User: The target is a bacterial STAS/SEC14 domain-containing protein.

Target sequence: MPITYRVDAGEALILTTATGTLSDDDILAHKRALLDDPSVVPGMAELSDVRGVTELAVTTDGIRMFTSFDRTNARPDGRLAIVASEDFTFGTARMYQMGGAEDNVGVFRTVEEARDWLGLPTTE

Starting binder: MDEFEKYLKKSKKSPVPYQTLGFKLIGLFLTGKLSKEEYKEYIKRLEEMIPDEDEESREDIKKALEILKFVLKREENQ

Here is the predicted structure of the unmutated complex.
Amino acid sequence: MPITYRVDAGEALILTTATGTLSDDDILAHKRALLDDPSVVPGMAELSDVRGVTELAVTTDGIRMFTSFDRTNARPDGRLAIVASEDFTFGTARMYQMGGAEDNVGVFRTVEEARDWLGLPTTE
Amino acid sequence: MDEFEKYLKKSKKSPVPYQTLGFKLIGLFLTGKLSKEEYKEYIKRLEEMIPDEDEESREDIKKALEILKFVLKREENQ
């Protein structure tokens, strides 16, 4: 699986990493896994590091499915910070943000920026 | 090779090369690495390519154009 995650109970944070080829199905499967995970509670933030993605198989139809999934399955009050250092992943994340997630999704180049936006301590 | 062709060549590894190119151009535009004038010129180049492409590539280009134009409208309304 090109997406892995863990839940950090101390920070109340989902830590997600994507590597290799990232597809629409990979992202939807990840979203379903989070819904089914009893350690993921309402309002929990997610920091998603996609800097390891080397190939993109995400489509415009996939982005619509992601935003439809979010609306249907409600993630109230939870923020998603996406860390993308390459322009193709940054642009994809921005398209997702603009497609209906603008208030709850942030897109950043670095983990430090993302943690700051989430209100978490940054590393020194 | 001009910058557009370089970006497209790198996107060819994707199963949806033109949508992947579209996402890259959006990233460049929104971070100030691509001017609005250049962004619009690349939209025009993509439109001009449609007659010369096979059907799979035409559909990919049309979807790329949709997101490129969506982003352009949002940026012009700000």

Model: All structures and effects here come from computation, not from experimental measurement.

User: What does the first step, p.Ile67Ser in the binder's fourth helix, do?

Model: It is predicted to boost binding. Ile67 rests against target Thr60 and Met95; serine keeps the Met95 contact and hydrogen-bonds to Thr60. A polar partner probably suits that threonine, though nearby contacts shift too. This design becomes the reference, the best so far, on which the next edit is made.

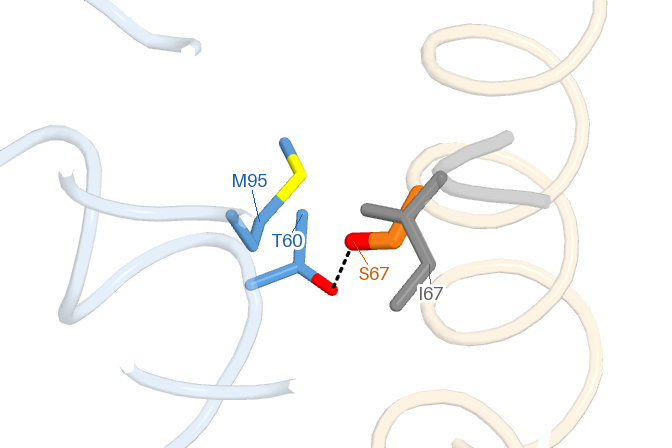
The edit p.Ile67Ser beside target Thr60 and Met95, with the old side chain gray, the new one orange and target residues blue. Only one of the repeated predictions is pictured each time, with dashes for its possible hydrogen bonds; a bond that most other predictions lack is treated as absent in the text.

User: And p.Val71Ala, one turn along?

Model: Predicted binding is about the same. Valine leans on target Met98, whereas alanine only grazes Met95 and Met98, so the extra bulk seems to contribute little. The reference keeps Val71.

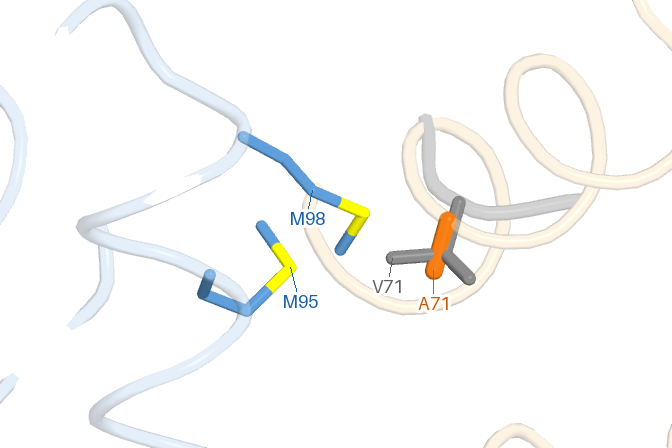
The edit p.Val71Ala near target Met95 and Met98.

User: What about p.Leu30Phe in helix 2?

Model: It makes a comparable predicted binder. Leucine touches target Arg94, and the larger ring also reaches Met98, without evident benefit. Leu30 stays.

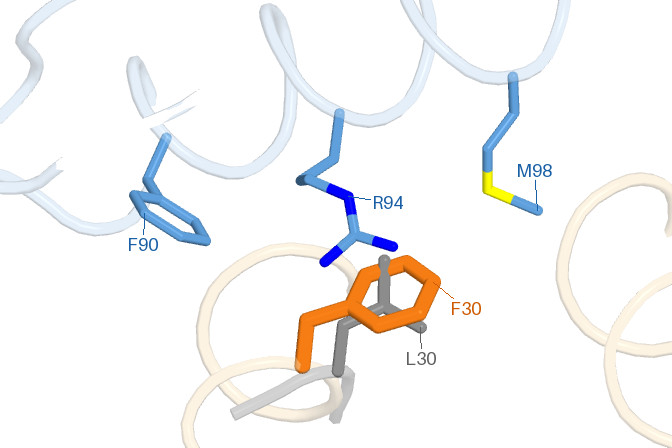
The edit p.Leu30Phe with target Phe90, Arg94 and Met98.

User: How does p.Lys24Arg, in the same helix, fare?

Model: The result is a better predicted binder. Both side chains lie against target Phe88, so the contacts alone do not explain the gain. Arginine's flat guanidinium group may suit an aromatic ring better than lysine's amine does. Arg24 joins the reference.

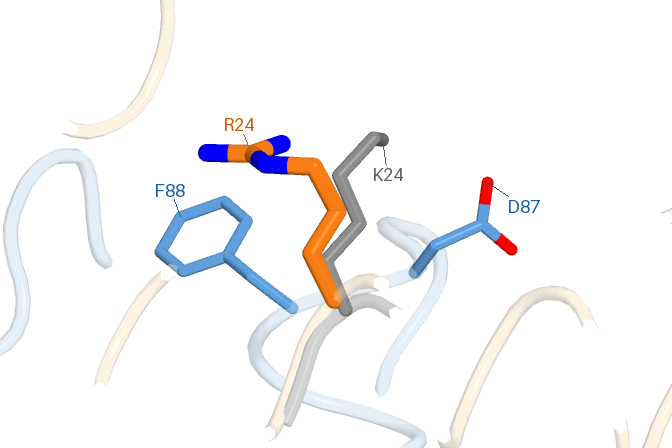
The edit p.Lys24Arg with target Asp87 and Phe88.

User: Back in helix 4, what comes of p.Arg74Tyr?

Model: This edit is predicted to boost binding. Arginine touches target Met98, hydrogen-bonds to its backbone and forms a salt bridge with Glu102. Tyrosine lies against both residues and hydrogen-bonds to Glu102, while binder Leu30 gains contact with Met98. A rigid ring plausibly fits the methionine better than a flexible, charged chain. Tyr74 is carried forward.

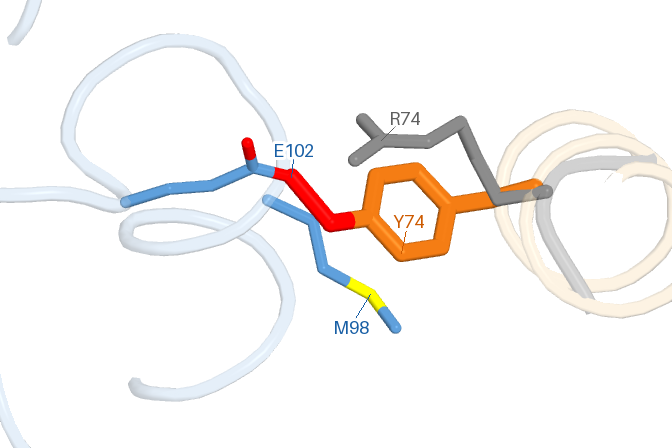
The edit p.Arg74Tyr with target Met98 and Glu102.

User: And if that position changes again, with p.Tyr74His?

Model: Predicted binding holds steady. Histidine keeps the contact with target Met98 but loses those with Glu102, which suggests that a ring against Met98 matters more than the hydrogen bond. The reference retains tyrosine.

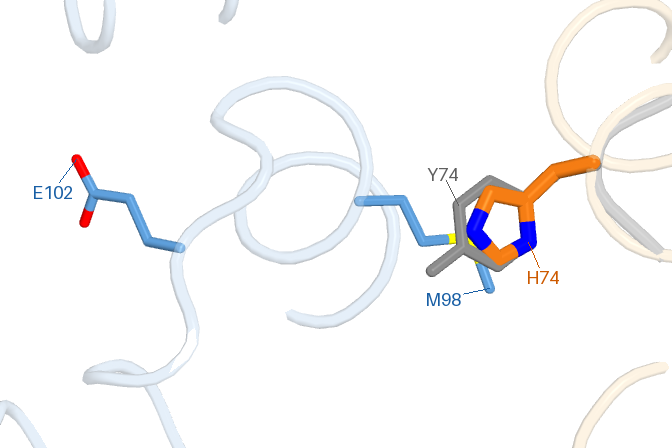
The edit p.Tyr74His with target Met98 and Glu102.

User: What does p.Lys33Ile do, in the loop after helix 2?

Model: It leaves predicted binding essentially unchanged. Lysine forms a salt bridge with target Asp87 but also sits near the positive Arg109. Isoleucine makes no lasting contact, and binder Arg24 takes up a bridge to Asp87, perhaps compensating. Lys33 stays.

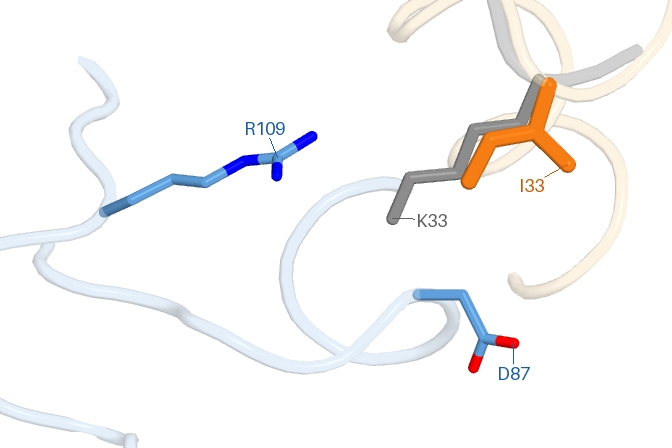
The edit p.Lys33Ile with target Asp87 and Arg109.

User: How about p.Gly27Tyr, within helix 2?

Model: That is a far poorer predicted binder. Glycine only brushes target Asp87, Phe90 and Gly91. Tyrosine presses on Asp87, Phe90 and Arg109 and hydrogen-bonds to the last, but its neighbors rearrange: despite some gains, binder Phe23, Ile26 and Leu28 lose their contacts with target Thr59, Gly91 and Asp87, respectively. The bulk probably disturbs how the helix sits. The reference keeps glycine.

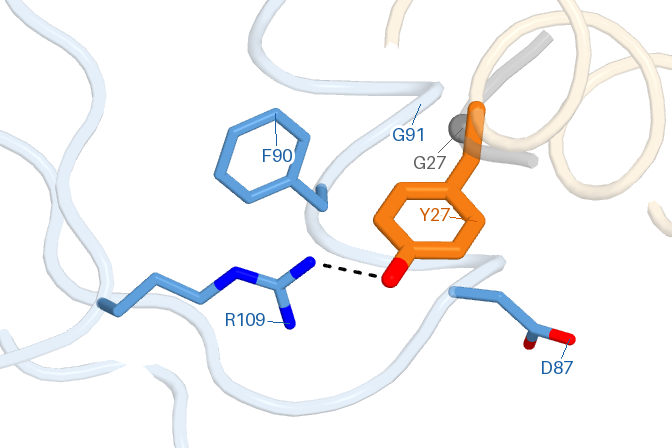
The edit p.Gly27Tyr with target Asp87, Phe90, Gly91 and Arg109.

User: What happens when p.Lys33Glu reverses that loop residue's charge?

Model: No clear change in binding is predicted. Glutamate has no stable contact, losing both the attraction to target Asp87 and the likely repulsion from Arg109, and binder Arg24 again pairs with Asp87. Lys33 remains, though its charge appears dispensable.

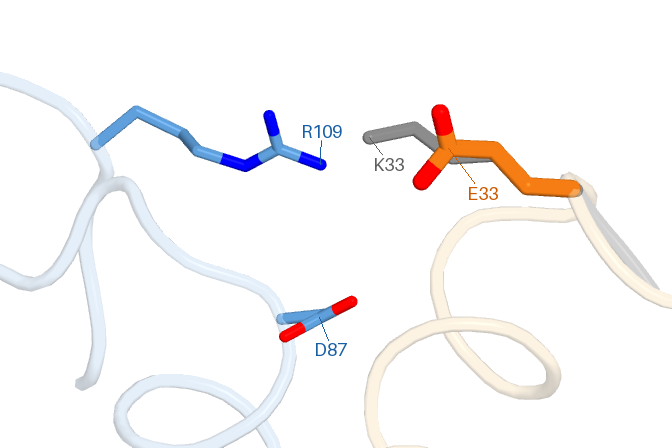
The edit p.Lys33Glu with target Asp87 and Arg109.

User: And p.Lys13Leu, in the loop before helix 2?

Model: The two designs are similar predicted binders. Either side chain rests against target Glu55, so that contact does not seem to need a positive charge. The edit is not kept.

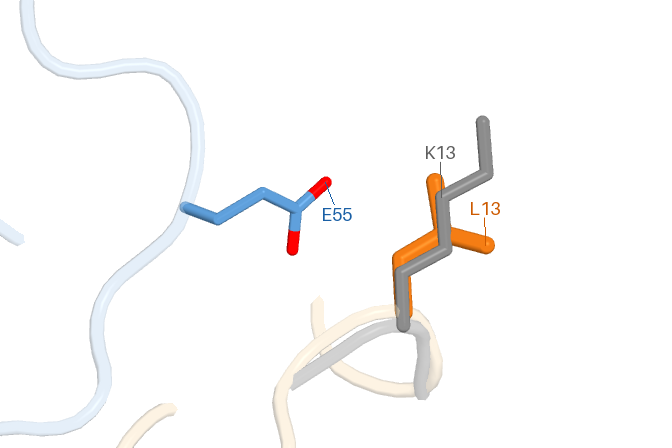
The edit p.Lys13Leu beside target Glu55.

User: What is the effect of p.Lys63Val in helix 4?

Model: It is predicted to diminish binding sharply. Lys63 lies against target Asp61, forms a salt bridge with it and hydrogen-bonds through its own backbone to Thr60. Valine loses all this and merely skims Thr60. Short and uncharged, it cannot pair with the aspartate, a loss that apparently outweighs removing a like charge near target Arg64. Valine is also less comfortable in helices. Lys63 stays.

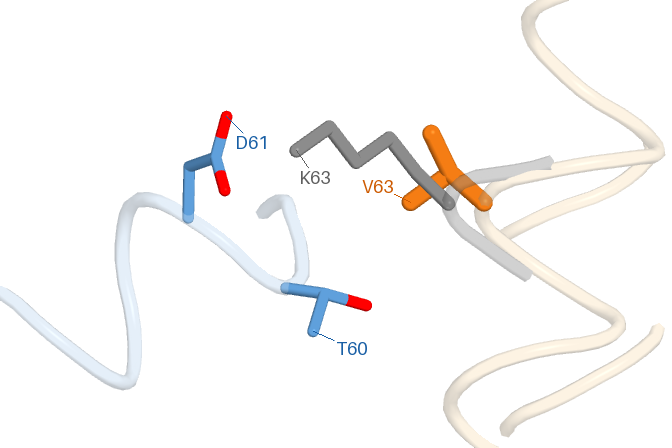
The edit p.Lys63Val with target Thr60 and Asp61.

User: How does p.Phe23His in helix 2 turn out?

Model: It gives a poorer predicted binder. Phenylalanine nestles among target Leu56, Thr59, Ile63, Thr92 and Met95. Histidine adds a Phe88 contact and a hydrogen bond to the Val58 backbone but lets go of Thr59 and Ile63, while binder Phe70 loses target Met95. This largely nonpolar patch seems to prefer the greasier ring, which the reference keeps.

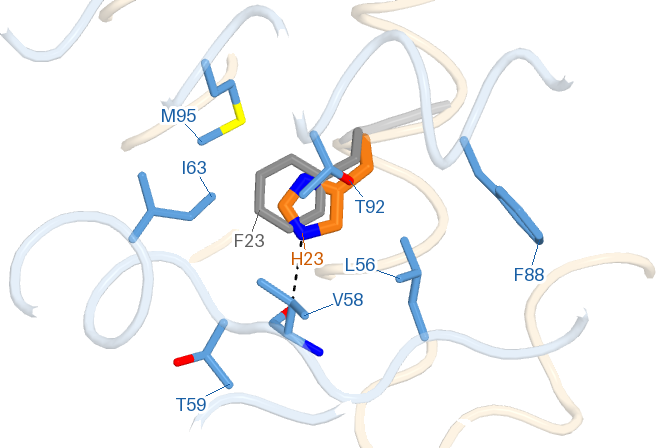
The edit p.Phe23His among target Leu56, Val58, Thr59, Ile63, Phe88, Thr92 and Met95.

User: What does the step p.Arg24Met bring?

Model: The edit is predicted to diminish binding. Methionine still touches target Phe88, though binder Leu30 loses contact with target Met98. Lysine, methionine and arginine all reach Phe88, so arginine's advantage may lie in its flat, charged tip. Arg24 is retained.

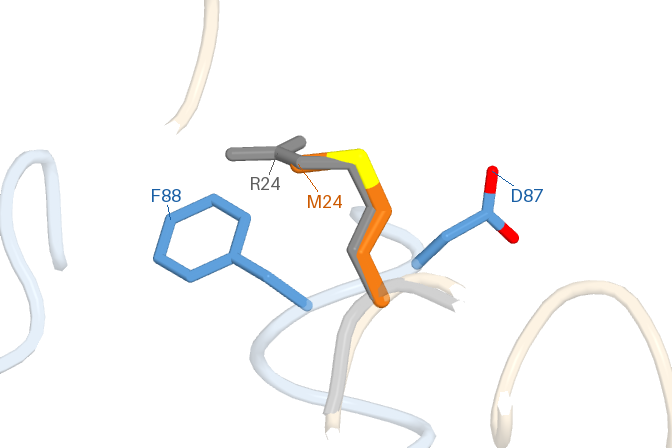
The edit p.Arg24Met with target Asp87 and Phe88.

User: And p.Ser67Gln in helix 4?

Model: Predicted binding is level with the reference. Like serine, glutamine hydrogen-bonds to target Thr60 and touches Met95, and it also leans on Thr60. Since isoleucine touches both without that bond, polarity looks more important here than size. Ser67 stays.

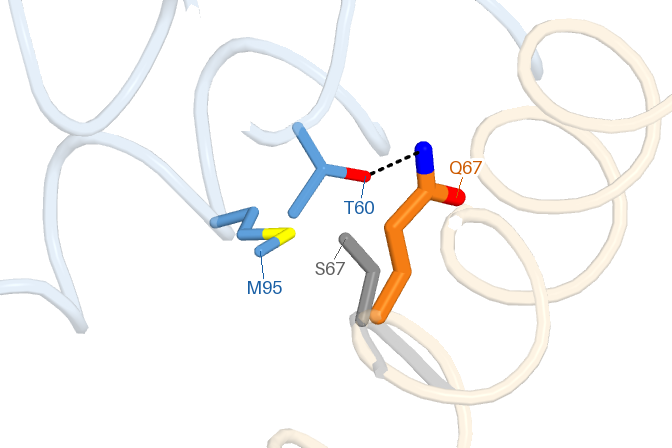
The edit p.Ser67Gln with target Thr60 and Met95.

User: What about p.Glu41Ile in helix 3?

Model: It makes little difference to predicted binding. Neither residue has a consistent contact with the target, which is the likely reason. The reference is unchanged.

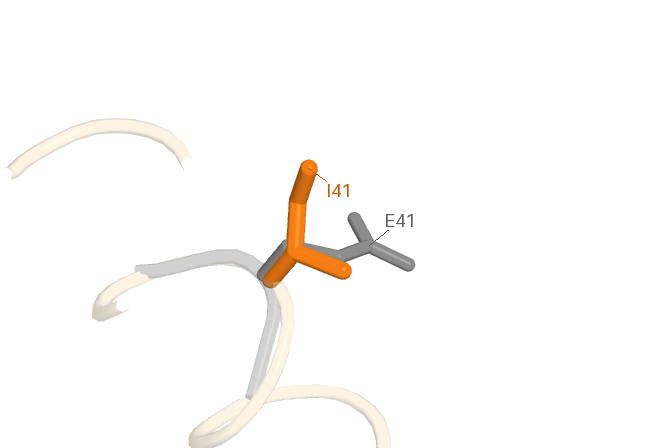
The edit p.Glu41Ile, with no target residue near enough to draw.

User: How does p.Gly27Gln in helix 2 compare?

Model: It is predicted to diminish binding greatly. No reliable bound arrangement emerges, so its contacts cannot be described. Glycine sits close to target Asp87, Phe90 and Gly91, and together with the tyrosine result this suggests too little room for a large side chain. Gly27 stays.

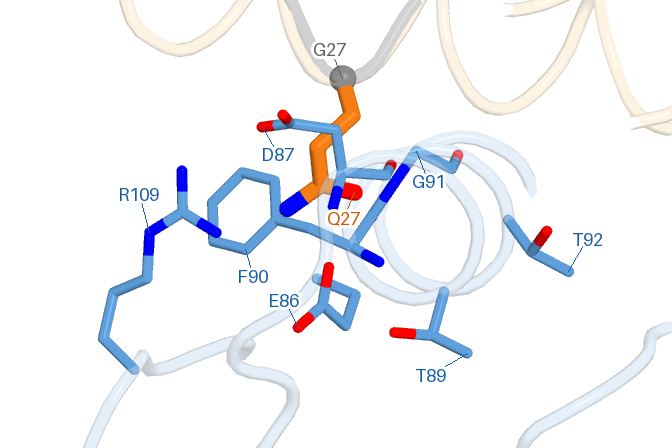
The edit p.Gly27Gln laid onto the earlier design's pose, with target Glu86, Asp87, Thr89, Phe90, Gly91, Thr92 and Arg109.

User: Which design is best overall?

Model: The one combining p.Ile67Ser, p.Lys24Arg and p.Arg74Tyr, a far better predicted binder than the start.

Final binder: MDEFEKYLKKSKKSPVPYQTLGFRLIGLFLTGKLSKEEYKEYIKRLEEMIPDEDEESREDIKKALESLKFVLKYEENQ

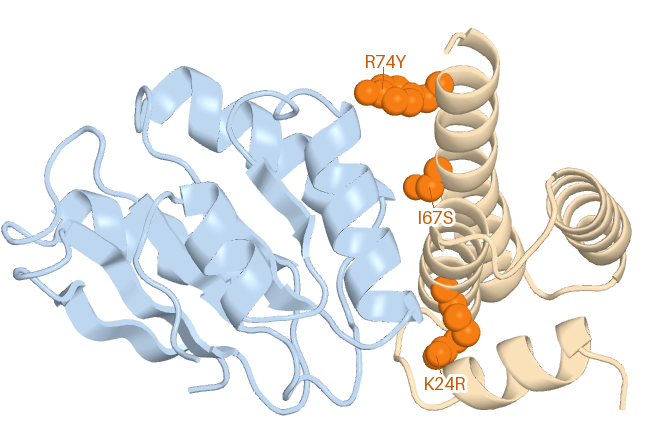
The final complex, with the target pale blue, the binder pale orange and the side chains that differ from the start as orange spheres.

User: So what does this target want from a binder?

Model: The predictions favor an interface carried by binder helices 2 and 4. On helix 2, they favor a nonpolar aromatic ring at 23 for the patch around target Leu56, Ile63 and Met95, arginine at 24 against target Phe88, and glycine at 27, where space appears tight. On helix 4, they favor lysine at 63 opposite target Asp61, a hydrogen-bonding serine or glutamine at 67 for target Thr60, and a ring such as tyrosine or histidine at 74 against target Met98.

Binder positions 13, 30, 33, 41 and 71 tolerate the edits tried, without gain. The predictions argue against bulk at 27, valine at 63, a polar ring at 23 and methionine at 24. A new hydrogen bond is no assurance of better predicted binding when it comes at the cost of existing packing.